Nanobody variants against hydrogenase maturation factor HypC

The target is the bacterial hydrogenase maturation factor HypC: MCLAVPGRILSITGDDPLMRLGRVDFGGILKEINLAYTPEAEVGDHVLVHVGFAITVIDEAEAEKVFSHLRELGELDELTEAEG

The starting nanobody, numbered sequentially along its chain, is: EVQLLESGGGEVQPGGSLRLSCAASGFTSRWTIYSWYRQAPGKQREWVSVIYPSGSTNYAESVKGRFTISRDNAKNTLYLQMSSLRAEDTAVYYCAKLGPDPDGIPALYWGQGTLVTVKP

Modelled complex:
């Protein structure tokens, strides 16, 4: 089951378009996410993340709705345990 | 099997021009991002230029105004037109692509490189 999870970009590293990396906050859990598909994304933006890549920029209200829905379904527990 | 093969490298005088080609084969997608990188002797590989699926391009500051990236989708070939070459442009040039594999998962692929030498 493949899910796109919303997160907020806290920092971005590198000028390299294919290795543009962001530290992304998923409700308190931080992951390093490749931002190559979202070259317009900036620190503070919300993105949908799939398989370690940001696939689109979304606004804060939409991110909150998606994140709340995933929490209610228990889908965020997989993200927490995968972090180790 | 995805393969990227660069060509067009060689020796050139300062101020000269070269056009690099990168023939891509194997699986590809219209969502693929293509890029050129280079690695000078004793240095880390550095990004040179990128072209996105939309056709938008971008360049490292050190090459902006002198290099042009383009692609020919019918030939599945990526190009880098280099002009006003300088000694610091001497490097092995690599093409790279980032795009979904047949399972839809983004994957990064590299070519083997082509050498560009700008003579003093």
């Amino acid at each position: 089951m493949c899910l796109a999870v919303p997160g907020r970009i806290l920092s971005i590293t590198g000028d390299d378009p294919l290795m543009r990396l962001g530290r992304v906050d998923f409700g308190g859990i931080l992951k390093e996410i490749n931002l190559a598909y979202t070259p317009e994304a900036e620190v503070g933006d919300h993105v949908l993340v799939h398989v370690g890549f940001a696939i689109t920029v979304i606004d804060e209200a939409e991110a909150e709705k998606v994140f709340s829905h995933l929490r209610e379904l228990g889908e965020l527990d997989e993200l927490t345990e995968a972090e180790g | 099997e995805v393969q990227l093969l660069e060509s067009g490298g060689g020796e050139v005088q300062p101020g000269g021009s070269l056009r690099l080609s990168c023939a891509a084969s194997g699986f590809t997608s219209r969502w693929t991002i293509y890029s050129w990188y280079r690695q000078a002797p004793g240095k880390q590989r550095e990004w040179v230029s990128v072209i996105y699926p939309s056709g938008s391009t971008n360049y490292a500051e050190s090459v902006k105004g002198r290099f042009t990236i383009s692609r020919d989708n019918a030939k599945n070939t990526l190009y880098l037109q280099m002009s006003s070459l300088r000694a610091e442009d001497t490097a092995v040039y690599y093409c790279a692509k980032l795009g979904p594999d047949p399972d839809g998962i983004p994957a990064l692929y590299w070519g083997q490189g082509t050498l560009v030498t700008v003579k003093p």

All structures and binding outcomes here are computed predictions, not measurements.

Trial 1 makes the binder mutations p.Arg30Pro and p.Trp31Phe in CDR1. Arg30 has no steady target contact, and Trp31 grazes target Tyr37. What is the net effect on binding?

Prediction: Essentially none, so the starting design remains the incumbent, the best so far. Phe31 rests against target Tyr37 and makes a backbone hydrogen bond to it, without evident benefit.

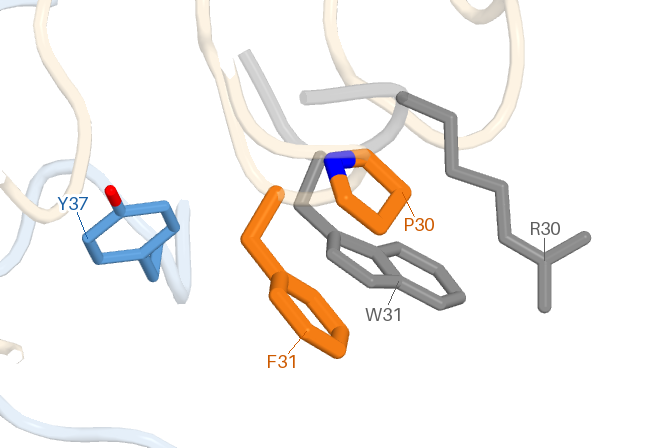
p.Arg30Pro and p.Trp31Phe near target Tyr37, with old side chains gray, new ones orange and target residues blue. These views use one predicted model apiece and draw its polar contacts as dashes; the discussion ignores those that don't recur across predictions.

Trial 2 combines p.Ile33Thr in CDR1 with p.Val50Tyr in CDR2. Ile33 touches target Leu18, Ala36 and Tyr37, while Val50 meets target Pro17. Is the pair positive, negative or null for affinity?

Prediction: Negative, most likely. No reliable pose emerges. Polar threonine may weaken a hydrophobic contact, or tyrosine may crowd its neighbors.

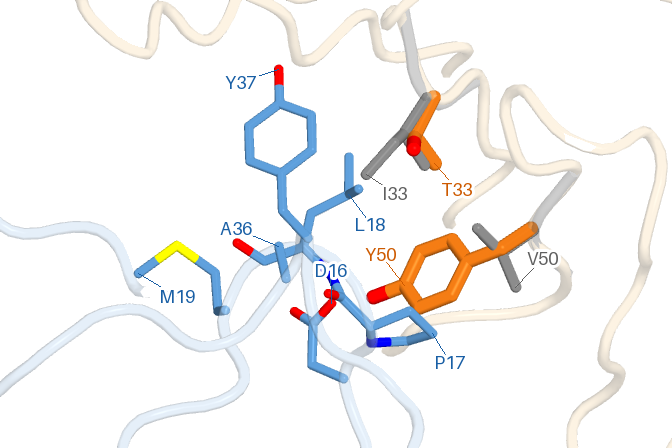
p.Ile33Thr and p.Val50Tyr near target Pro17, Leu18, Ala36 and Tyr37.

Trial 3 introduces p.Lys97Trp in CDR3, where lysine brushes target Leu18. Does binding go down?

Prediction: No, it stays about level. Trp97 finds no lasting contact, suggesting that this position contributes little.

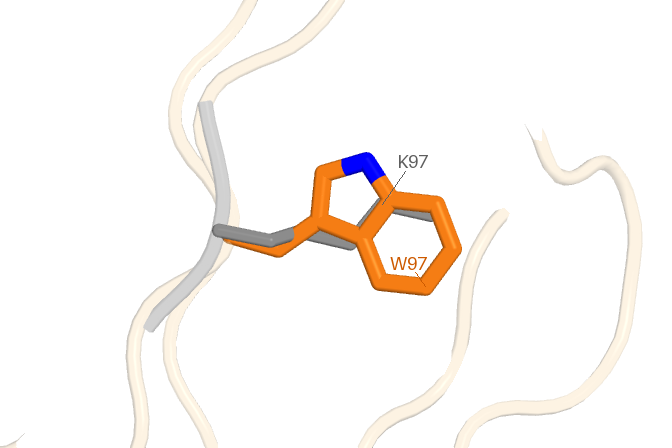
p.Lys97Trp, with no target residue close enough to show.

Trial 4 pairs p.Arg30Pro with p.Ser54Asp in CDR2. Neither original residue steadily touches the target. What is the consequence for binding?

Prediction: None. Both replacements also stay out of contact, which probably explains why the altered charge matters little.

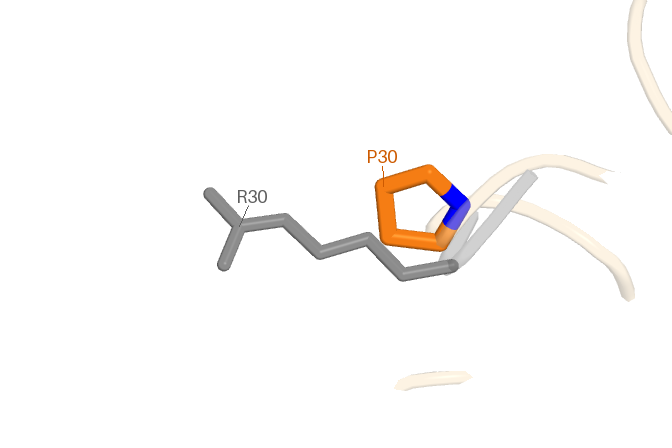
p.Arg30Pro, with no target residue nearby.

Trial 5 makes p.Ser35Arg in CDR1, where serine sits against target Leu18. Is this a better or a worse binder?

Prediction: A far worse binder. The complex cannot be modelled with confidence. Long, charged arginine probably fits poorly where a small residue meets a hydrophobic one.

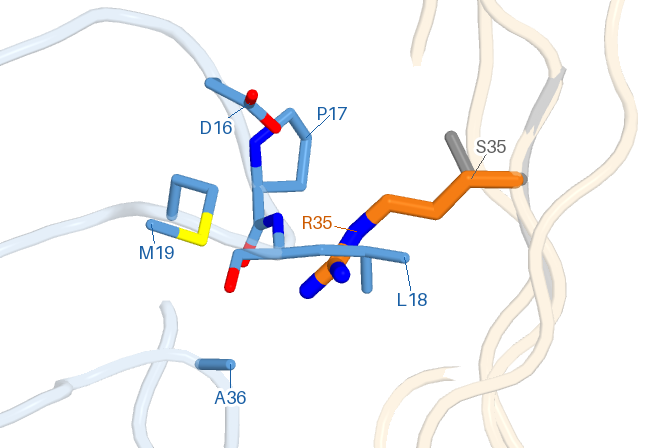
p.Ser35Arg near target Asp16, Pro17, Leu18 and Met19.

Trial 6 makes p.Val50Met, replacing the valine that touches target Pro17. Does association become less stable?

Prediction: No, it becomes more stable, and this variant is the new incumbent. Met50 reaches both Pro17 and Leu18 of the target, so its longer, flexible, nonpolar chain may fill the space better. Binder Trp31 gains target His50, and binder Tyr52 meets target Tyr37 and hydrogen-bonds to the backbone of target Ala36. Binder Ile33 and Leu108 lose contact with target Leu18.

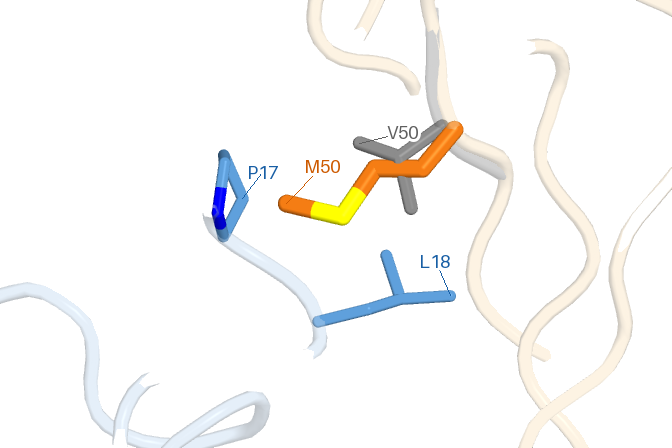
p.Val50Met beside target Pro17 and Leu18.

Trial 7 introduces p.Ile33Phe. Binder Ile33 now lies against target Ala36 and Tyr37. What is the net effect on binding?

Prediction: A large net loss. The binder has no dependable placement, perhaps because the rigid ring is too bulky here.

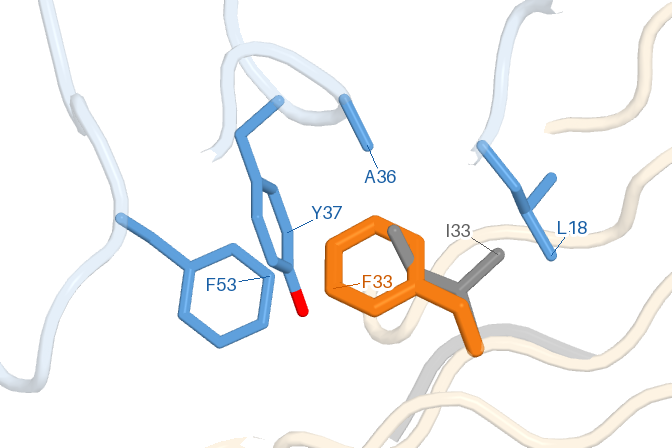
p.Ile33Phe near target Leu18, Ala36, Tyr37 and Phe53.

Trial 8 applies p.Arg30Pro and p.Trp31Phe with Met50 present. Arg30 lacks a steady partner, while Trp31 touches target Tyr37 and His50 and makes a backbone hydrogen bond to the former. Is the pair positive, negative or null for affinity?

Prediction: Positive, most likely, and both mutations join the incumbent. Phe31 keeps only the hydrogen bond and Pro30 adds no contact, so the contacts do not explain the gain. The same pair is neutral in trial 1, suggesting that its effect depends on Met50.

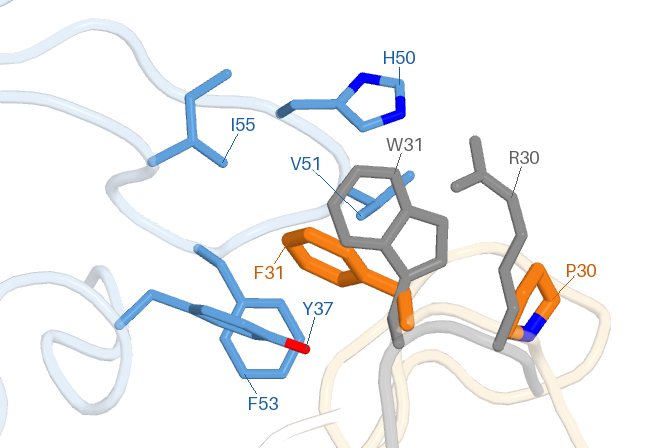
p.Arg30Pro and p.Trp31Phe near target Tyr37 and His50.

Trial 9 combines p.Leu98His and p.Gly99Asp in CDR3. Leu98 nestles against target Leu18 and Phe53, and Gly99 skims the latter. Does binding go down?

Prediction: Yes, sharply. No convincing complex emerges. Polar side chains probably suit this hydrophobic patch poorly, though neither mutation can be singled out.

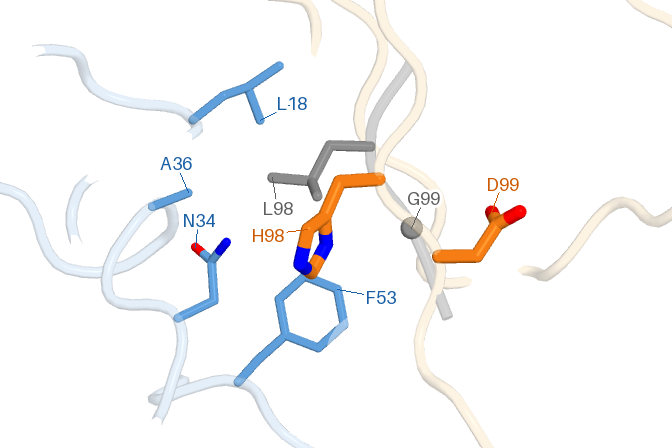
p.Leu98His and p.Gly99Asp near target Leu18 and Phe53.

Trial 10 makes p.Pro100Tyr and p.Leu108Phe in CDR3. Pro100 contacts target Val51 and Phe53, and Leu108 contacts target Met19. In brief, what is the consequence for binding?

Prediction: Steep decline. Tyr100 keeps both contacts and adds hydrogen bonds to the target backbone at His50 and Val51, while Phe108 switches to target Leu18. Losing proline's rigidity or the leucine's fit may outweigh the new bonds.

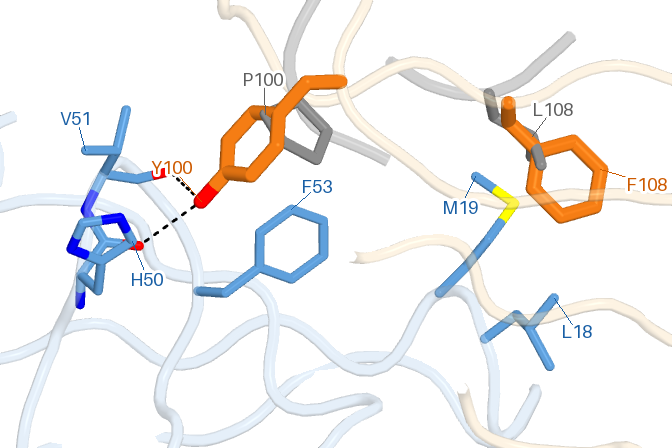
p.Pro100Tyr and p.Leu108Phe near target Leu18, Met19, His50, Val51 and Phe53.

Trial 11 makes p.Phe31Trp. Phe31 offers a backbone hydrogen bond to target Tyr37. Is this a better or a worse binder?

Prediction: Neither; it stays comparable, and the incumbent keeps Phe31. Trp31 retains the bond and touches target Tyr37, His50, Val51 and Ile55, yet either aromatic ring seems to suffice.

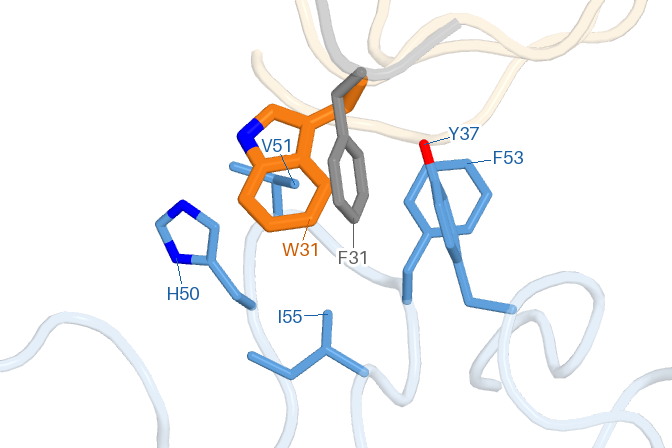
p.Phe31Trp near target Tyr37, His50, Val51 and Ile55.

Trial 12 pairs p.Phe31Trp with p.Ala107Val in CDR3. Phe31 has its backbone bond to target Tyr37, and Ala107 has no steady partner. Does association become less stable?

Prediction: No, it becomes more stable, and both mutations are carried forward. Trp31 makes the same contacts as in trial 11, while binder Ile33 loses target Ala36. Since p.Phe31Trp alone is neutral, Val107 appears to make the difference, at least alongside Trp31. It has no lasting target contact, so its effect may be indirect.

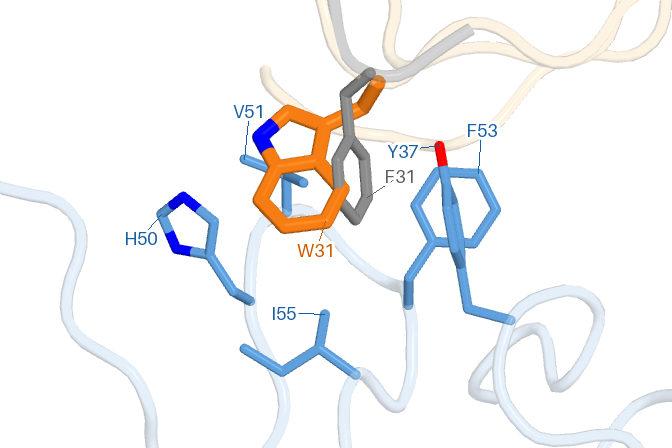
p.Phe31Trp with target Tyr37, His50, Val51, Phe53 and Ile55.

Trial 13 introduces p.Trp31Thr. Trp31 lies against target Tyr37, His50, Val51 and Ile55 and supplies the backbone hydrogen bond. What is the net effect on binding?

Prediction: A large net loss. Thr31 only grazes target Tyr37, and the bond is gone. A large aromatic side chain may help hold this loop in place.

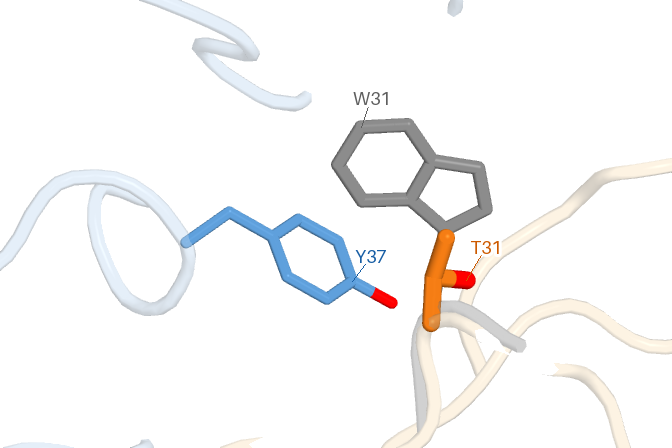
p.Trp31Thr beside target Tyr37.

Trial 14 makes p.Ser35Leu, replacing the serine against target Leu18. Is it positive, negative or null for affinity?

Prediction: Strongly negative, most likely. The pose is uncertain. Leucine is nonpolar yet fares as arginine does, which points to size as the problem.

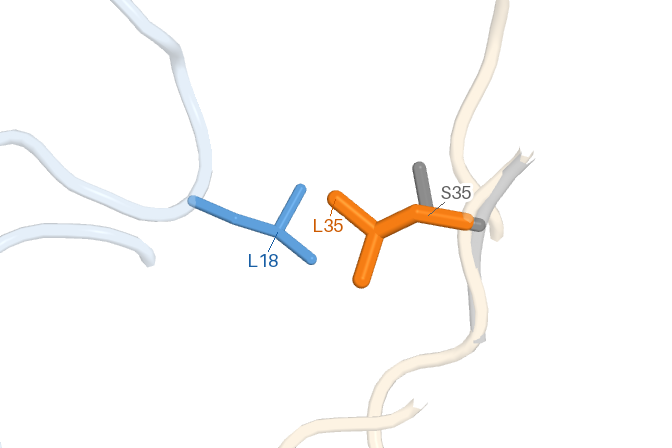
p.Ser35Leu beside target Leu18.

Trial 15 applies p.Ser35Arg to the present incumbent, whose Ser35 still touches target Leu18. Does binding go down?

Prediction: Yes, steeply, again without a trustworthy pose. The mutations adopted since trial 5 apparently create no room for arginine.

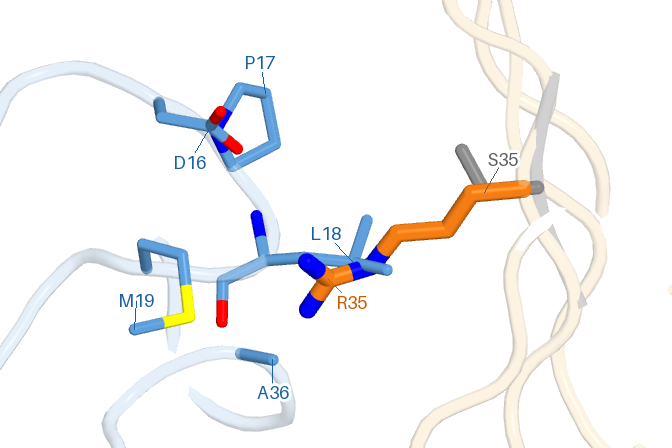
p.Ser35Arg among target Asp16, Pro17, Leu18, Met19 and Ala36.

Trial 16 combines p.Trp31Gly with p.Gly104Met in CDR3. Trp31 covers target Tyr37, His50, Val51 and Ile55, while Gly104 brushes target Val51 and Gly52. In brief, what is the consequence for binding?

Prediction: Severe decline. The binder cannot be placed reliably. Removing the aromatic ring is a plausible cause, given trial 13, but Met104 may contribute.

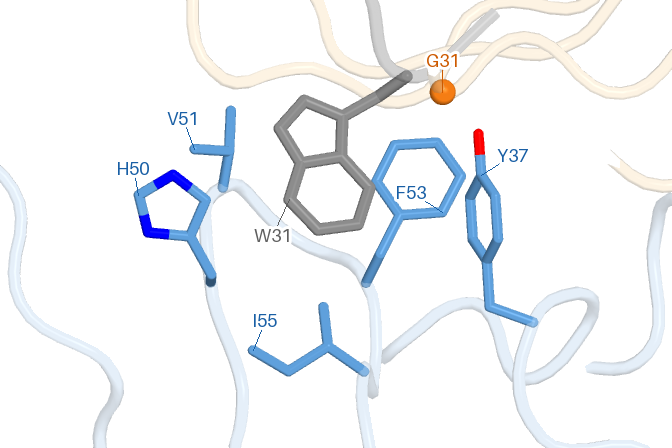
p.Trp31Gly near target Tyr37, His50, Val51 and Ile55.

Trial 17 makes p.Pro30Gly and p.Gly104Glu. Pro30 has no steady contact, and Gly104 lightly touches target Val51 and Gly52. Is this a better or a worse binder?

Prediction: A worse binder. Neither new residue holds a contact, although binder Ile33 and Tyr37 gain target Leu18, and binder Ile105 gains target Leu21. The contacts leave the loss unexplained; altered loop flexibility is one possibility.

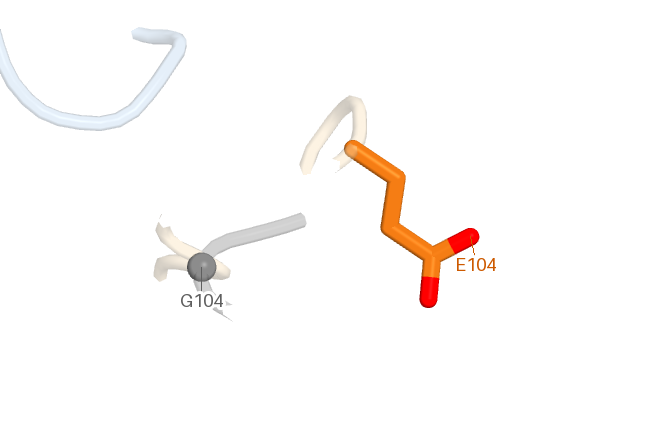
p.Gly104Glu, with no target residue close enough to show.

Trial 18 pairs p.Leu98Thr with p.Gly104Tyr. Leu98 rests on target Leu18 and Phe53, and Gly104 skims target Val51 and Gly52. Does association become less stable?

Prediction: Yes, much less stable, with no well-defined pose. Threonine may be too short and polar to span the hydrophobic patch, or tyrosine may distort the loop.

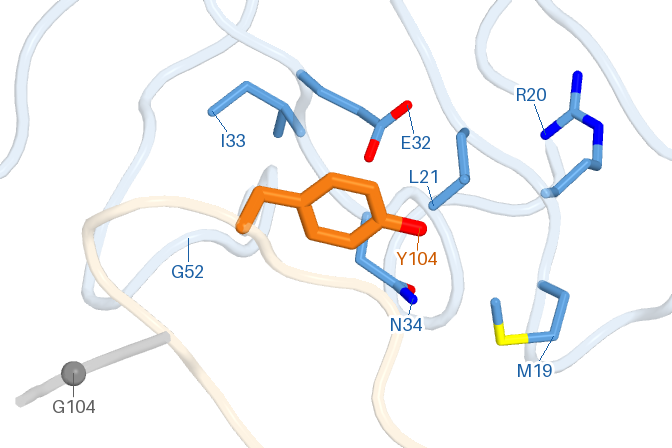
p.Gly104Tyr near target Met19, Leu21, Asn34 and Gly52.

Trial 19 makes p.Ile33Val and p.Leu98Phe. Binder Ile33 touches target Tyr37, and Leu98 touches target Leu18 and Phe53. What is the net effect on binding?

Prediction: A large net loss. No reliable complex emerges even though both replacements are hydrophobic, suggesting that shape matters at one or both positions.

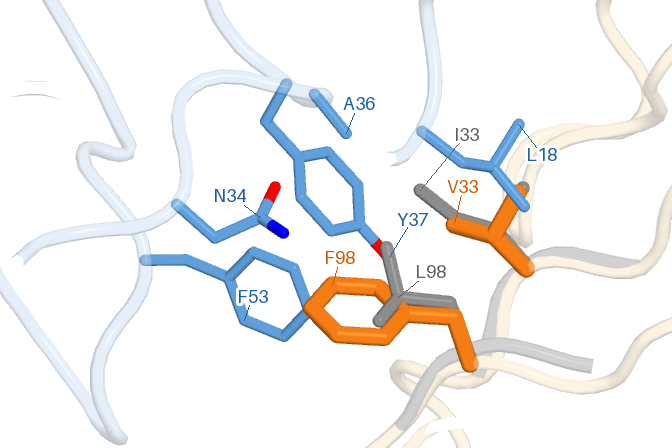
p.Ile33Val and p.Leu98Phe near target Leu18, Tyr37 and Phe53.

The best design overall is the incumbent from trial 12, predicted to bind far better than the start, with a moderately confident interface. It differs from the start by p.Arg30Pro, p.Val50Met and p.Ala107Val: EVQLLESGGGEVQPGGSLRLSCAASGFTSPWTIYSWYRQAPGKQREWVSMIYPSGSTNYAESVKGRFTISRDNAKNTLYLQMSSLRAEDTAVYYCAKLGPDPDGIPVLYWGQGTLVTVKP

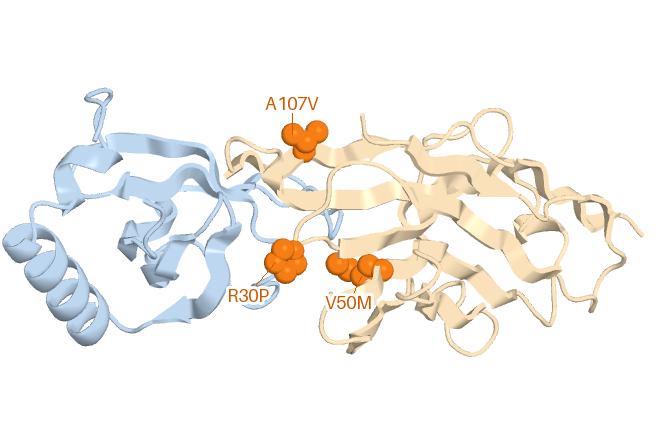
The final complex, with the target pale blue, the binder pale orange and side chains that differ from the start as orange spheres.

The predictions favor a closely fitted, largely hydrophobic surface against HypC. Around target Pro17, Leu18 and Met19, that means flexible methionine at binder position 50 and small serine at 35, supported by Trp47 and Leu108, while binder Tyr37 hydrogen-bonds to target Asp16. Against target Tyr37, they favor an aromatic residue at binder position 31 and isoleucine at 33, joined by Tyr52 and Pro53. Binder Leu98 bridges target Leu18 and Phe53, and binder Pro100 and Pro106 cover the region around target Val51. Binder Pro30 and Val107 accompany predicted gains without steady contacts.

The predictions disfavor bulk at binder positions 33 and 35 and small residues at 31. Every variant replacing Leu98, Pro100, Gly104 or Leu108 also fares worse, although each carries a second mutation that may share the blame.